Side-chain swaps in a nanobody against a DUF469 family protein

The target is a DUF469 family protein from a Lentisphaerota bacterium.

Target sequence: MKKRFRKKFAVGEFYRPWFAVSAEITAMGEGDQADFVSRFIAAAEALDMVCDGAIGETELEVAFDTGRMATANEERRRQFLDQVKAWPEIVKIEATELQ

Starting nanobody, numbered sequentially along the chain: QVQLVETGGGSVQAGDSLTLSCAASERSFRIVSMGWYRQVPGKEREPVAALFIPSGIPNYADSVEGRFTISRDNAKNTMYLRMSSLKPEDTAVYYCAALRFNIKGPSYEYWGQGTQVTVSS

The two are predicted to dock like this:
């Protein structure tokens, strides 16, 4: 069982709103994977979000900075998820709530 | 389970510089924030610096701002704390910490074992 030492590590003045996704993706060749990653990043940037994560052969795990624009953070999260879940490369996708 | 390993601690004189490193021993796909805390015996751990991973935005405690720099090497999955203009008051055990997200359930905080930094006059 893990124990929390400091509940304020990622809150207060160090806090920024975020969410994360975990997706199962189709296997791709290197060129196709690079194109997919570029399109994924562009989709996030089009919604004023920045992301970082890792992609494997059949999995993708990414965290998003939704920015300081307090309005519309949840709307942008939903728009992103609705858009990408329709992509042929996305077998399934799960996300955290906005944190 | 994420394991964090701190290195780079040691004894130095006031005014010196020292760089701490924190490496995850396994892939850390799900780390959303990493940072440094320090503890003097008999006191609570205090925040020193943190890096928000998606955007790379750093935050610093007032006592170290302008002297310490936090950074990350994505290729090595390693976080660094460069400490300049060290003072005896910076003497402490420095702990690396990470916030890991989970899709199904709460996020968890993981902590390293700590590395001693001693600054002599």
């Amino acid at each position: 069982m893990k124990k929390r030492f400091r509940k304020k590590f990622a809150v207060g003045e160090f806090y920024r709103p975020w969410f994360a996704v975990s997706a199962e993706i189709t296997a791709m060749g290197e060129g196709d994977q690079a194109d997919f990653v570029s399109r994924f990043i562009a989709a996030a940037e089009a919604l004023d979000m920045v992301c970082d994560g890792a992609i494997g052969e059949t999995e993708l795990e990414v965290a998003f900075d939704t920015g300081r624009m307090a309005t519309a953070n949840e709307e942008r999260r939903r728009q992103f998820l609705d858009q990408v879940k329709a992509w042929p490369e996305i077998v399934k996708i799960e996300a955290t709530e906005l944190q | 389970q994420v394991q964090l390993v701190e290195t780079g601690g040691g004894s130095v004189q006031a005014g010196d510089s020292l760089t701490l490193s924190c490496a995850a021993s396994e892939r850390s796909f799900r780390i959303v924030s990493m940072g440094w805390y320090r503890q003097v015996p008999g006191k609570e751990r205090e925040p020193v610096a943190a890096l928000f991973i998606p955007s790379g935005i750093p935050n610093y405690a007032d006592s170290v701002e302008g002297r310490f720099t936090i950074s990350r090497d994505n290729a090595k999955n390693t976080m660094y704390l460069r400490m300049s203009s060290l003072k005896p008051e910076d003497t402490a055990v420095y702990y690396c910490a990470a916030l890991r997200f989970n899709i199904k359930g709460p996020s968890y905080e993981y902590w390293g074992q700590g590395t001693q930094v001693t600054v002599s006059s």

Nothing here is measured in a lab: every structure and every outcome is a computed prediction.

Trial 1 makes p.Ser33Gln in CDR1 and p.Asn102Ser in CDR3, and the pair is predicted to stabilize the complex. Ser33 rests against target Phe9. Gln33 keeps that contact and adds a hydrogen bond to the backbone of target Phe14, which its longer side chain can reach. Position 102 only grazes target Thr96 in either form. The new bond is a plausible source of the gain, though neither swap is tested alone. Both carry forward into the current lead.

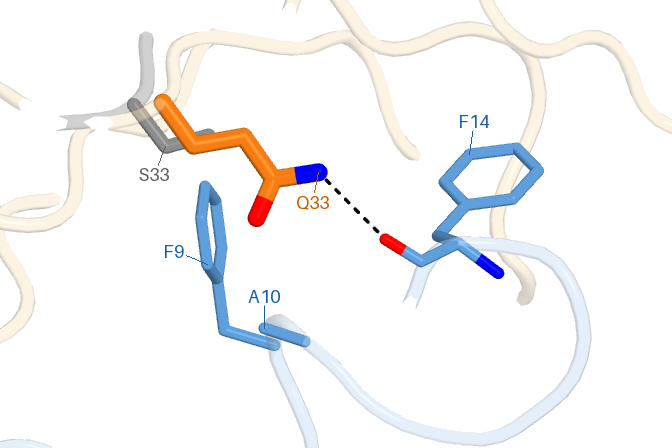
The p.Ser33Gln swap near target Phe9, Ala10 and Phe14, with the old side chain gray, the new one orange and target residues blue. Each close-up shows one of several predicted models, with close polar atoms joined by dashes; only those that persist from model to model count as bonds in the text.

Trial 2 combines p.Phe29Tyr and p.Val32Asp, both in CDR1. Predicted affinity falls sharply, and the variant has no reliable placement on the target. In the current lead, Phe29 lies against target Gly53 and Ala54, and Val32 against target Trp18. Putting a carboxylate beside that indole may be costly, but the added tyrosine hydroxyl could also contribute. Both swaps are dropped.

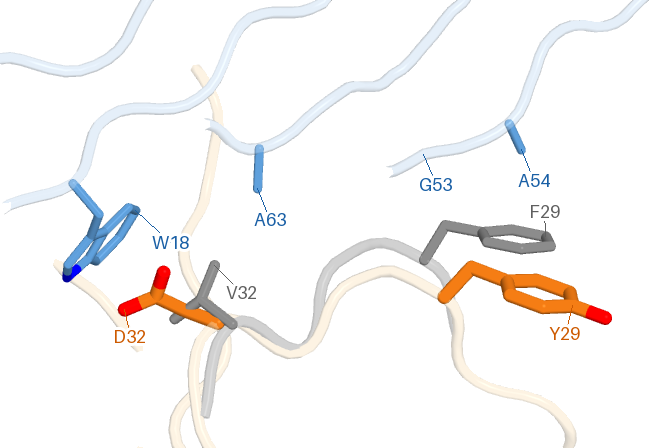
The p.Phe29Tyr and p.Val32Asp swaps overlaid on the earlier pose, with target Trp18, Gly53, Ala54 and Ala63.

With p.Ile57Glu in CDR2 and p.Tyr108Gln in CDR3, trial 3 performs about as well as the current lead in silico. Ile57 packs against target Arg16, whereas Glu57 forms a salt bridge with it but also sits near the like charge of target Asp65, so attraction and repulsion may cancel. Position 108 loses a faint touch on target Lys2 and Lys3. Elsewhere, binder Phe29 leaves target Gly53 and binder Trp111 leaves target Phe5. Neither swap is kept.

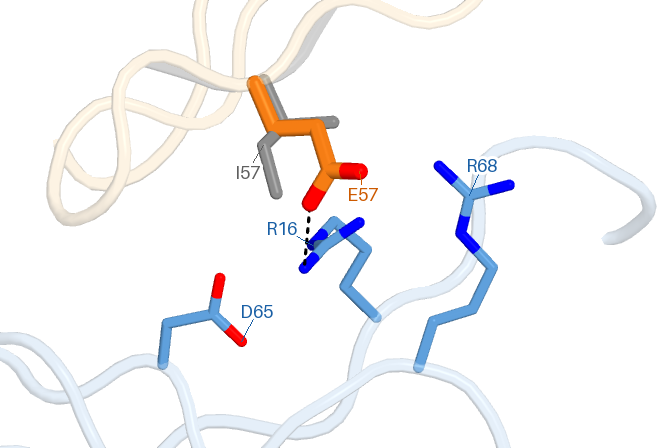
The p.Ile57Glu swap with target Arg16, Asp65 and Arg68.

Trial 4 pairs p.Ile53Tyr with p.Ile57Glu in CDR2, and predicted affinity is essentially unchanged. Tyr53, like the isoleucine, only brushes target Asp52. Glu57 again bridges to target Arg16, this time without the close approach to target Asp65, so that repulsion is unlikely to be the whole explanation for trial 3. Binder Arg72 gains a salt bridge with target Asp52 and binder Ser107 meets target Trp18, while Phe29 again loses target Gly53. The extra charge pairs bring no net benefit, and the current lead stays.

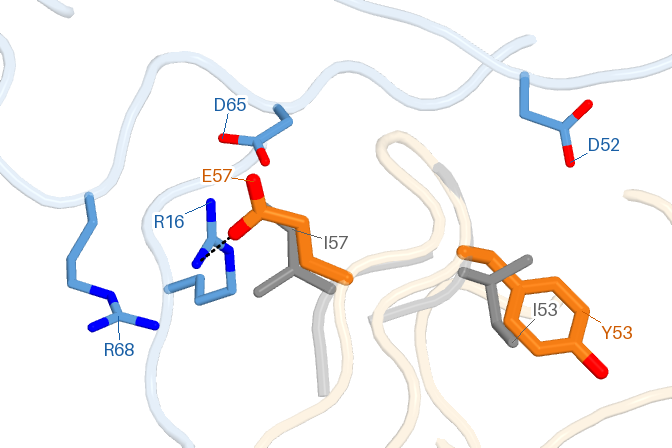
The p.Ile57Glu and p.Ile53Tyr swaps with target Arg16, Asp52, Asp65 and Arg68.

In trial 5, p.Ile53Val in CDR2 and p.Phe101Ile in CDR3 are predicted to destabilize the complex severely, leaving no trustworthy pose. Ile53 hardly engages target Asp52, but Phe101 covers target Trp18, Ala20 and Ala63. Replacing that flat ring with a smaller branched side chain is the likelier cause, since it would cover less of this nonpolar patch. The pair is discarded.

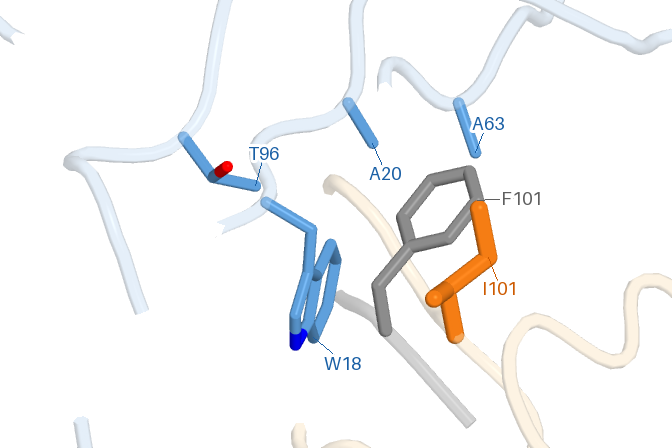
The p.Phe101Ile swap with target Trp18, Ala20, Ala63 and Thr96.

Trial 6 introduces p.Ile103Val and p.Glu109Gln in CDR3, with no appreciable effect on predicted stability. Val103 retains the isoleucine's contacts with target Ala20, Val21, Ser22 and Glu94, and adds Ala95 and Thr96. Glu109 packs against target Phe9, while Gln109 merely skims that ring and its neighbors. Binder Gln33 and Ala97 also lose target Phe9, and binder Pro54 trades target Phe64 for Cys51. Gains and losses appear to balance, and neither swap is adopted.

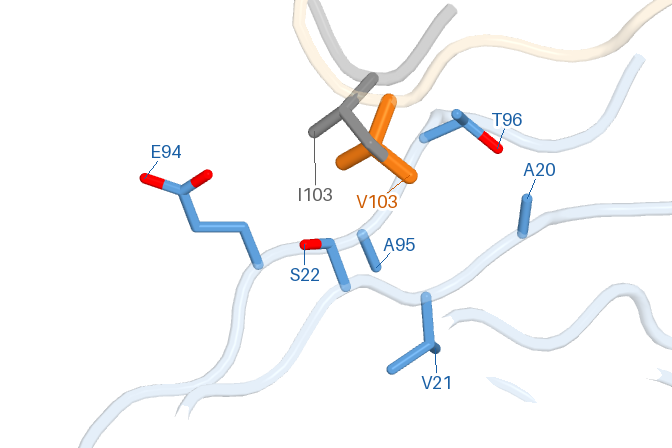
The p.Ile103Val swap with target Ala20, Val21, Ser22 and Glu94 through Thr96.

The CDR2 swaps of trial 7, p.Phe52His and p.Asn59Gln, underperform by a wide margin in silico, and no dependable pose emerges. Phe52 normally sits against target Arg16, Trp18 and Asp65, and Asn59 against target Phe14. A smaller, more polar histidine may fill the first site poorly, and a longer glutamine may crowd the second. The trial cannot separate these effects, and both swaps are set aside.

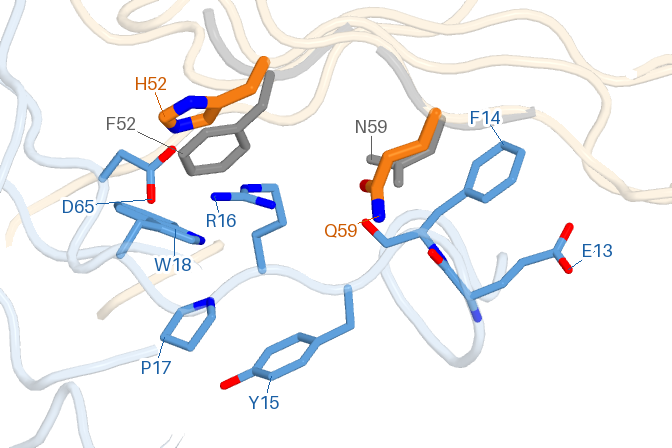
The p.Phe52His and p.Asn59Gln swaps overlaid on the earlier pose, with target Glu13 through Trp18 and Asp65.

Predicted affinity holds steady in trial 8, which makes p.Leu99Ile and p.Tyr108Lys in CDR3. Ile99 preserves the leucine's packing against target Phe9 and also reaches Ala10, suggesting that either aliphatic shape suits this spot. Lys108 makes no lasting contact where the tyrosine grazed target Lys2 and Lys3. Binder Ser107 picks up target Trp18, and binder Trp111 loses target Phe5. The current lead is retained.

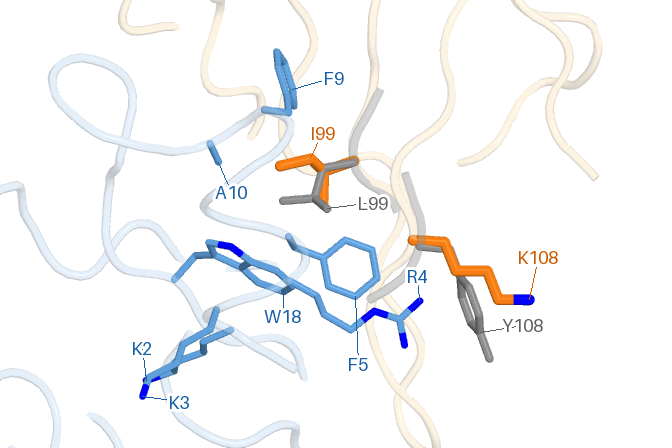
The p.Leu99Ile and p.Tyr108Lys swaps with target Lys2 through Phe5, Phe9, Ala10 and Trp18.

Trial 9 brings together p.Phe52Leu in CDR2 and p.Phe101Gln in CDR3. Predicted affinity drops steeply, and the binding pose becomes uncertain. Both original phenylalanines touch target Trp18, with Phe52 also meeting target Arg16 and Asp65, and Phe101 target Ala20 and Ala63. Removing both rings probably strips away much of the packing around the target tryptophan, though the share of each is unknown. Neither swap goes forward.

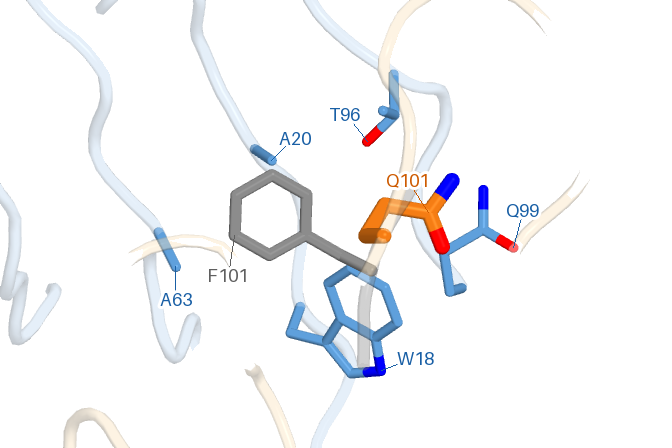
The p.Phe101Gln swap with target Trp18, Ala20, Ala63, Thr96 and Gln99.

Trial 10 tests p.Ser55Arg in CDR2 with p.Ile103Val in CDR3, and the variant underperforms in silico, without a credible pose. Ser55 fits against target Val50 and Asp65 and hydrogen bonds to the aspartate, while Ile103 lies along target Ala20 to Ser22 and Glu94. Because Val103 is tolerated in trial 6, suspicion falls on Arg55. Its charge complements the aspartate, but it may be too long for the space serine occupies. Both swaps are left behind.

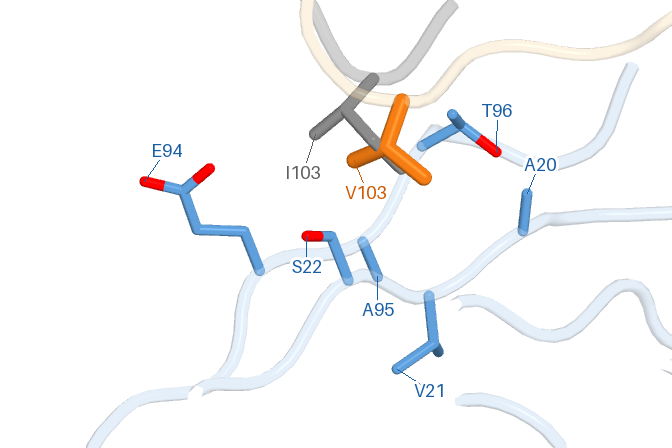
The p.Ile103Val swap with target Ala20, Val21, Ser22 and Glu94 through Thr96.

Trial 11 makes the single CDR1 swap p.Met34Trp, which is predicted neither to stabilize nor to destabilize the complex. Methionine and tryptophan both make only glancing contact with target Phe9, and binder Trp111 loses target Phe5. This position usually points into a nanobody's core, which may be why extra bulk adds nothing at the interface. Met34 stays.

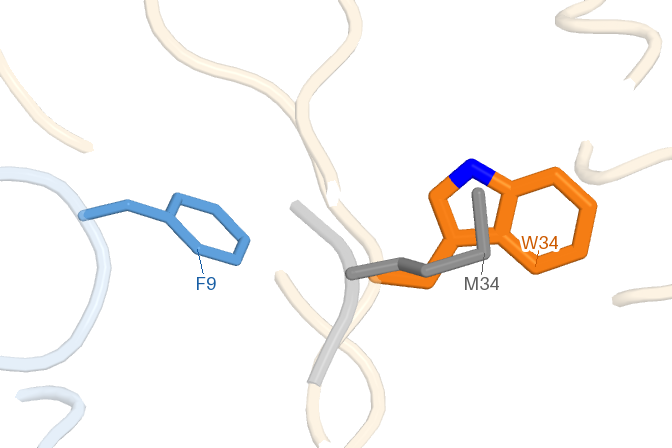
The p.Met34Trp swap with target Phe9.

Under p.Ser55Asn in CDR2 and p.Leu99His in CDR3, predicted affinity falls a long way in trial 12, and the nanobody cannot be placed with confidence. Asparagine may disturb the close fit of Ser55 against target Val50 and its hydrogen bond to Asp65. Histidine puts a polar ring where Leu99 offers target Phe9 a nonpolar surface. Either could be responsible, and neither is kept.

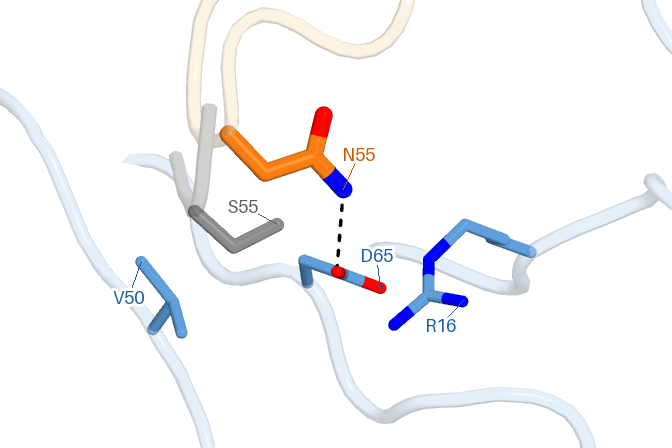
The p.Ser55Asn swap with target Arg16, Val50 and Asp65.

Trial 13 changes one CDR3 residue, p.Phe101Trp, and outperforms the current lead in silico. Phe101 touches target Trp18, Ala20 and Ala63. Trp101 keeps the first two, gives up Ala63 and extends to target Val21, Ser22 and Glu61. The pose shifts, and binder Gln33, Tyr37 and Ala97 lose their packing on target Phe9. The gain belongs to this swap alone, probably because the broader indole covers more of the target's strands. That reading also fits the poor showing of the variants with isoleucine or glutamine here. Trp101 joins the current lead.

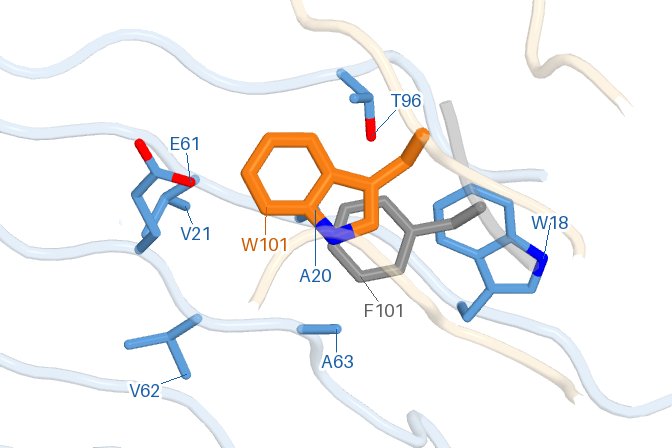
The p.Phe101Trp swap with target Trp18, Ala20, Val21, Glu61, Val62, Ala63 and Thr96.

Trial 14 applies p.Pro54Val in CDR2 and p.Ile103Leu in CDR3, which are predicted to destabilize the complex greatly. Val54 keeps the proline's contacts with target Ala63, Phe64 and Asp65 and adds Val50 and Cys51. Leu103 holds target Ser22, Glu94 and Ala95 but loses Val21, as does binder Trp101. In the shifted pose, binder Gln33 and Tyr37 regain target Phe9, and binder Asp62 nears the like charge of target Glu13. These contacts do not readily explain so large a drop, though losing proline's rigidity may matter. The pair is rejected.

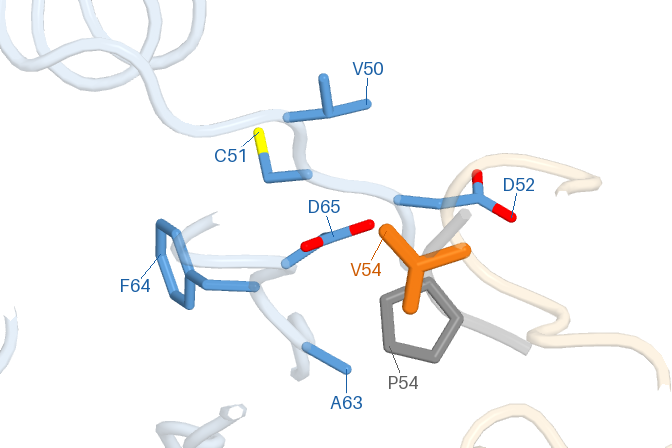
The p.Pro54Val swap with target Val50 through Asp52 and Ala63 through Asp65.

In trial 15, with p.Phe29Ser in CDR1 and p.Pro58Ala in CDR2, predicted affinity rises. Ser29 still touches target Ala54 and gains a hydrogen bond to target Glu61, so a small hydroxyl side chain appears to suit this spot. Position 58 has no stable target contact in either form, but removing its proline could alter the loop, so the credit cannot be assigned. The pose shifts, returning binder Gln33 and Tyr37 to target Phe9 and bringing binder Asp62 near target Glu13. Those changes also occur in trial 14, so they probably do not decide either outcome. Both swaps enter the current lead.

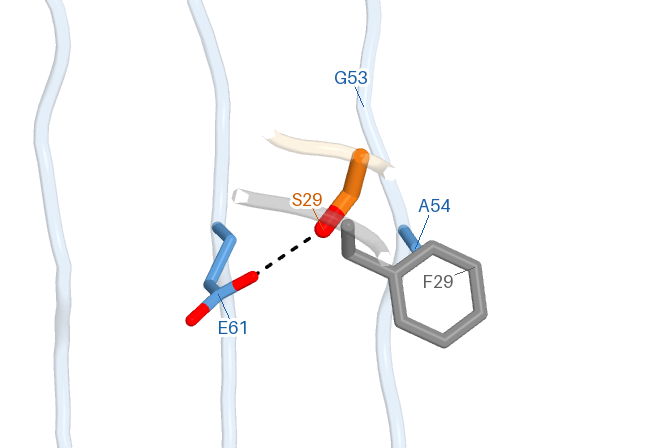
The p.Phe29Ser swap with target Gly53, Ala54 and Glu61.

Trial 16 makes p.Arg100Glu and p.Lys104Arg in CDR3 and is level with the current lead in silico. Neither position engages the target consistently before or after, which probably explains why even a charge reversal has so little effect. The swaps are not carried forward.

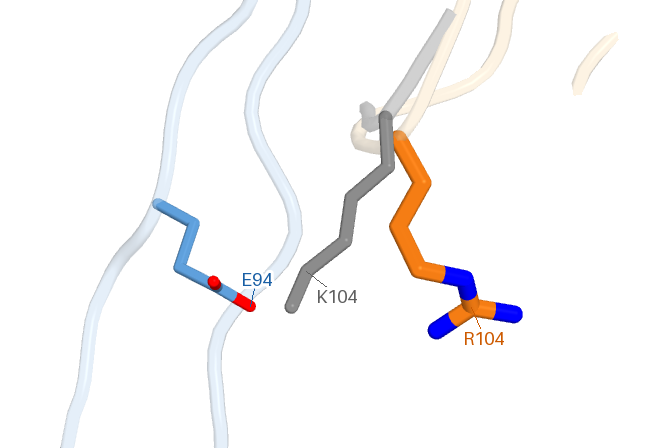
The p.Lys104Arg swap with target Glu94.

For p.Phe52Trp and p.Pro54Asn, the CDR2 swaps of trial 17, predicted affinity plunges and no convincing pose remains. Phe52 fits among target Arg16, Trp18 and Asp65, where an indole may be too large. Pro54 lies on target Ala63 to Asp65, where asparagine would be more polar and flexible. Every variant altered at either position fares much worse, though each carries a second swap. Both original residues stay.

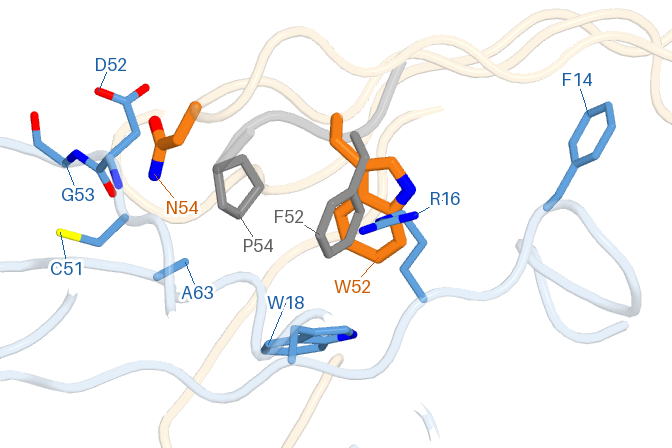
The p.Phe52Trp and p.Pro54Asn swaps overlaid on the earlier pose, with target Phe14, Arg16, Trp18, Cys51 through Gly53 and Ala63.

Trial 18 makes p.Leu99Asp alone in CDR3, and it is predicted to destabilize the complex. Leu99 packs against target Phe9, which the shorter, charged aspartate scarcely reaches. Alongside the tolerated isoleucine and the unfavorable histidine-containing variant, this suggests that the ring needs a nonpolar partner here. Leu99 is retained.

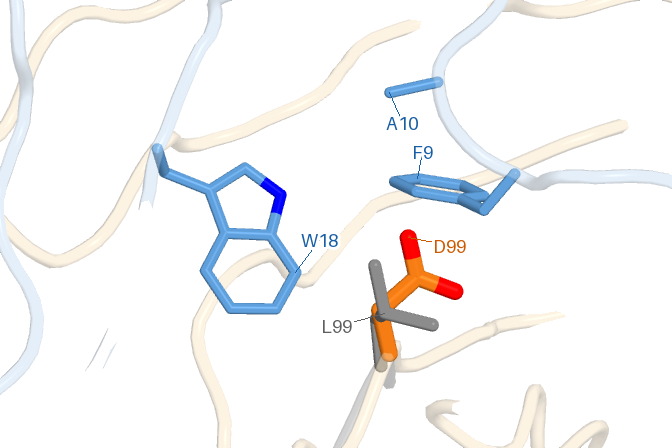
The p.Leu99Asp swap with target Phe9, Ala10 and Trp18.

The best design overall comes from trial 15 and carries p.Phe29Ser, p.Ser33Gln, p.Pro58Ala, p.Phe101Trp and p.Asn102Ser. It far outperforms the starting nanobody in silico, although its predicted interface is only moderately confident.

Final sequence: QVQLVETGGGSVQAGDSLTLSCAASERSSRIVQMGWYRQVPGKEREPVAALFIPSGIANYADSVEGRFTISRDNAKNTMYLRMSSLKPEDTAVYYCAALRWSIKGPSYEYWGQGTQVTVSS

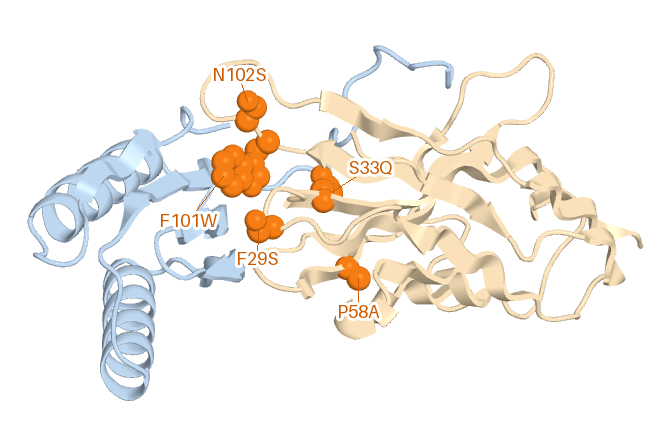
The whole final complex, with the target pale blue, the binder pale orange and side chains that differ from the start as orange spheres.

The predictions favor a binder that covers this target's aromatic residues. Target Trp18 is flanked by binder Val32, Phe52 and Trp101, and the best-supported choice is the large ring at 101, which also spans target Ala20 to Ser22. Beside it, binder position 103 takes isoleucine or valine. Target Phe9 is best met by leucine or isoleucine at binder position 99, supported by Gln33, Tyr37 and Ala97. Target Phe14 rests against binder Pro47, Ala50 and Asn59, and target Phe5 against binder Arg45, Tyr95 and Trp111, so the framework also carries part of the interface.

Around the target's acidic residues, the predictions favor compact hydrogen-bond donors: binder Ser55 for target Asp65, and binder Ser29, alongside the Arg30 salt bridge, for target Glu61. They argue against aspartate at binder position 99 and, on the less direct evidence of paired swaps, against charge at 32, smaller side chains at 101, larger ones at 55, and replacing Phe52 or Pro54. A salt bridge from binder position 57, added bulk at 34 and charge changes at 100 and 108 bring no predicted gain.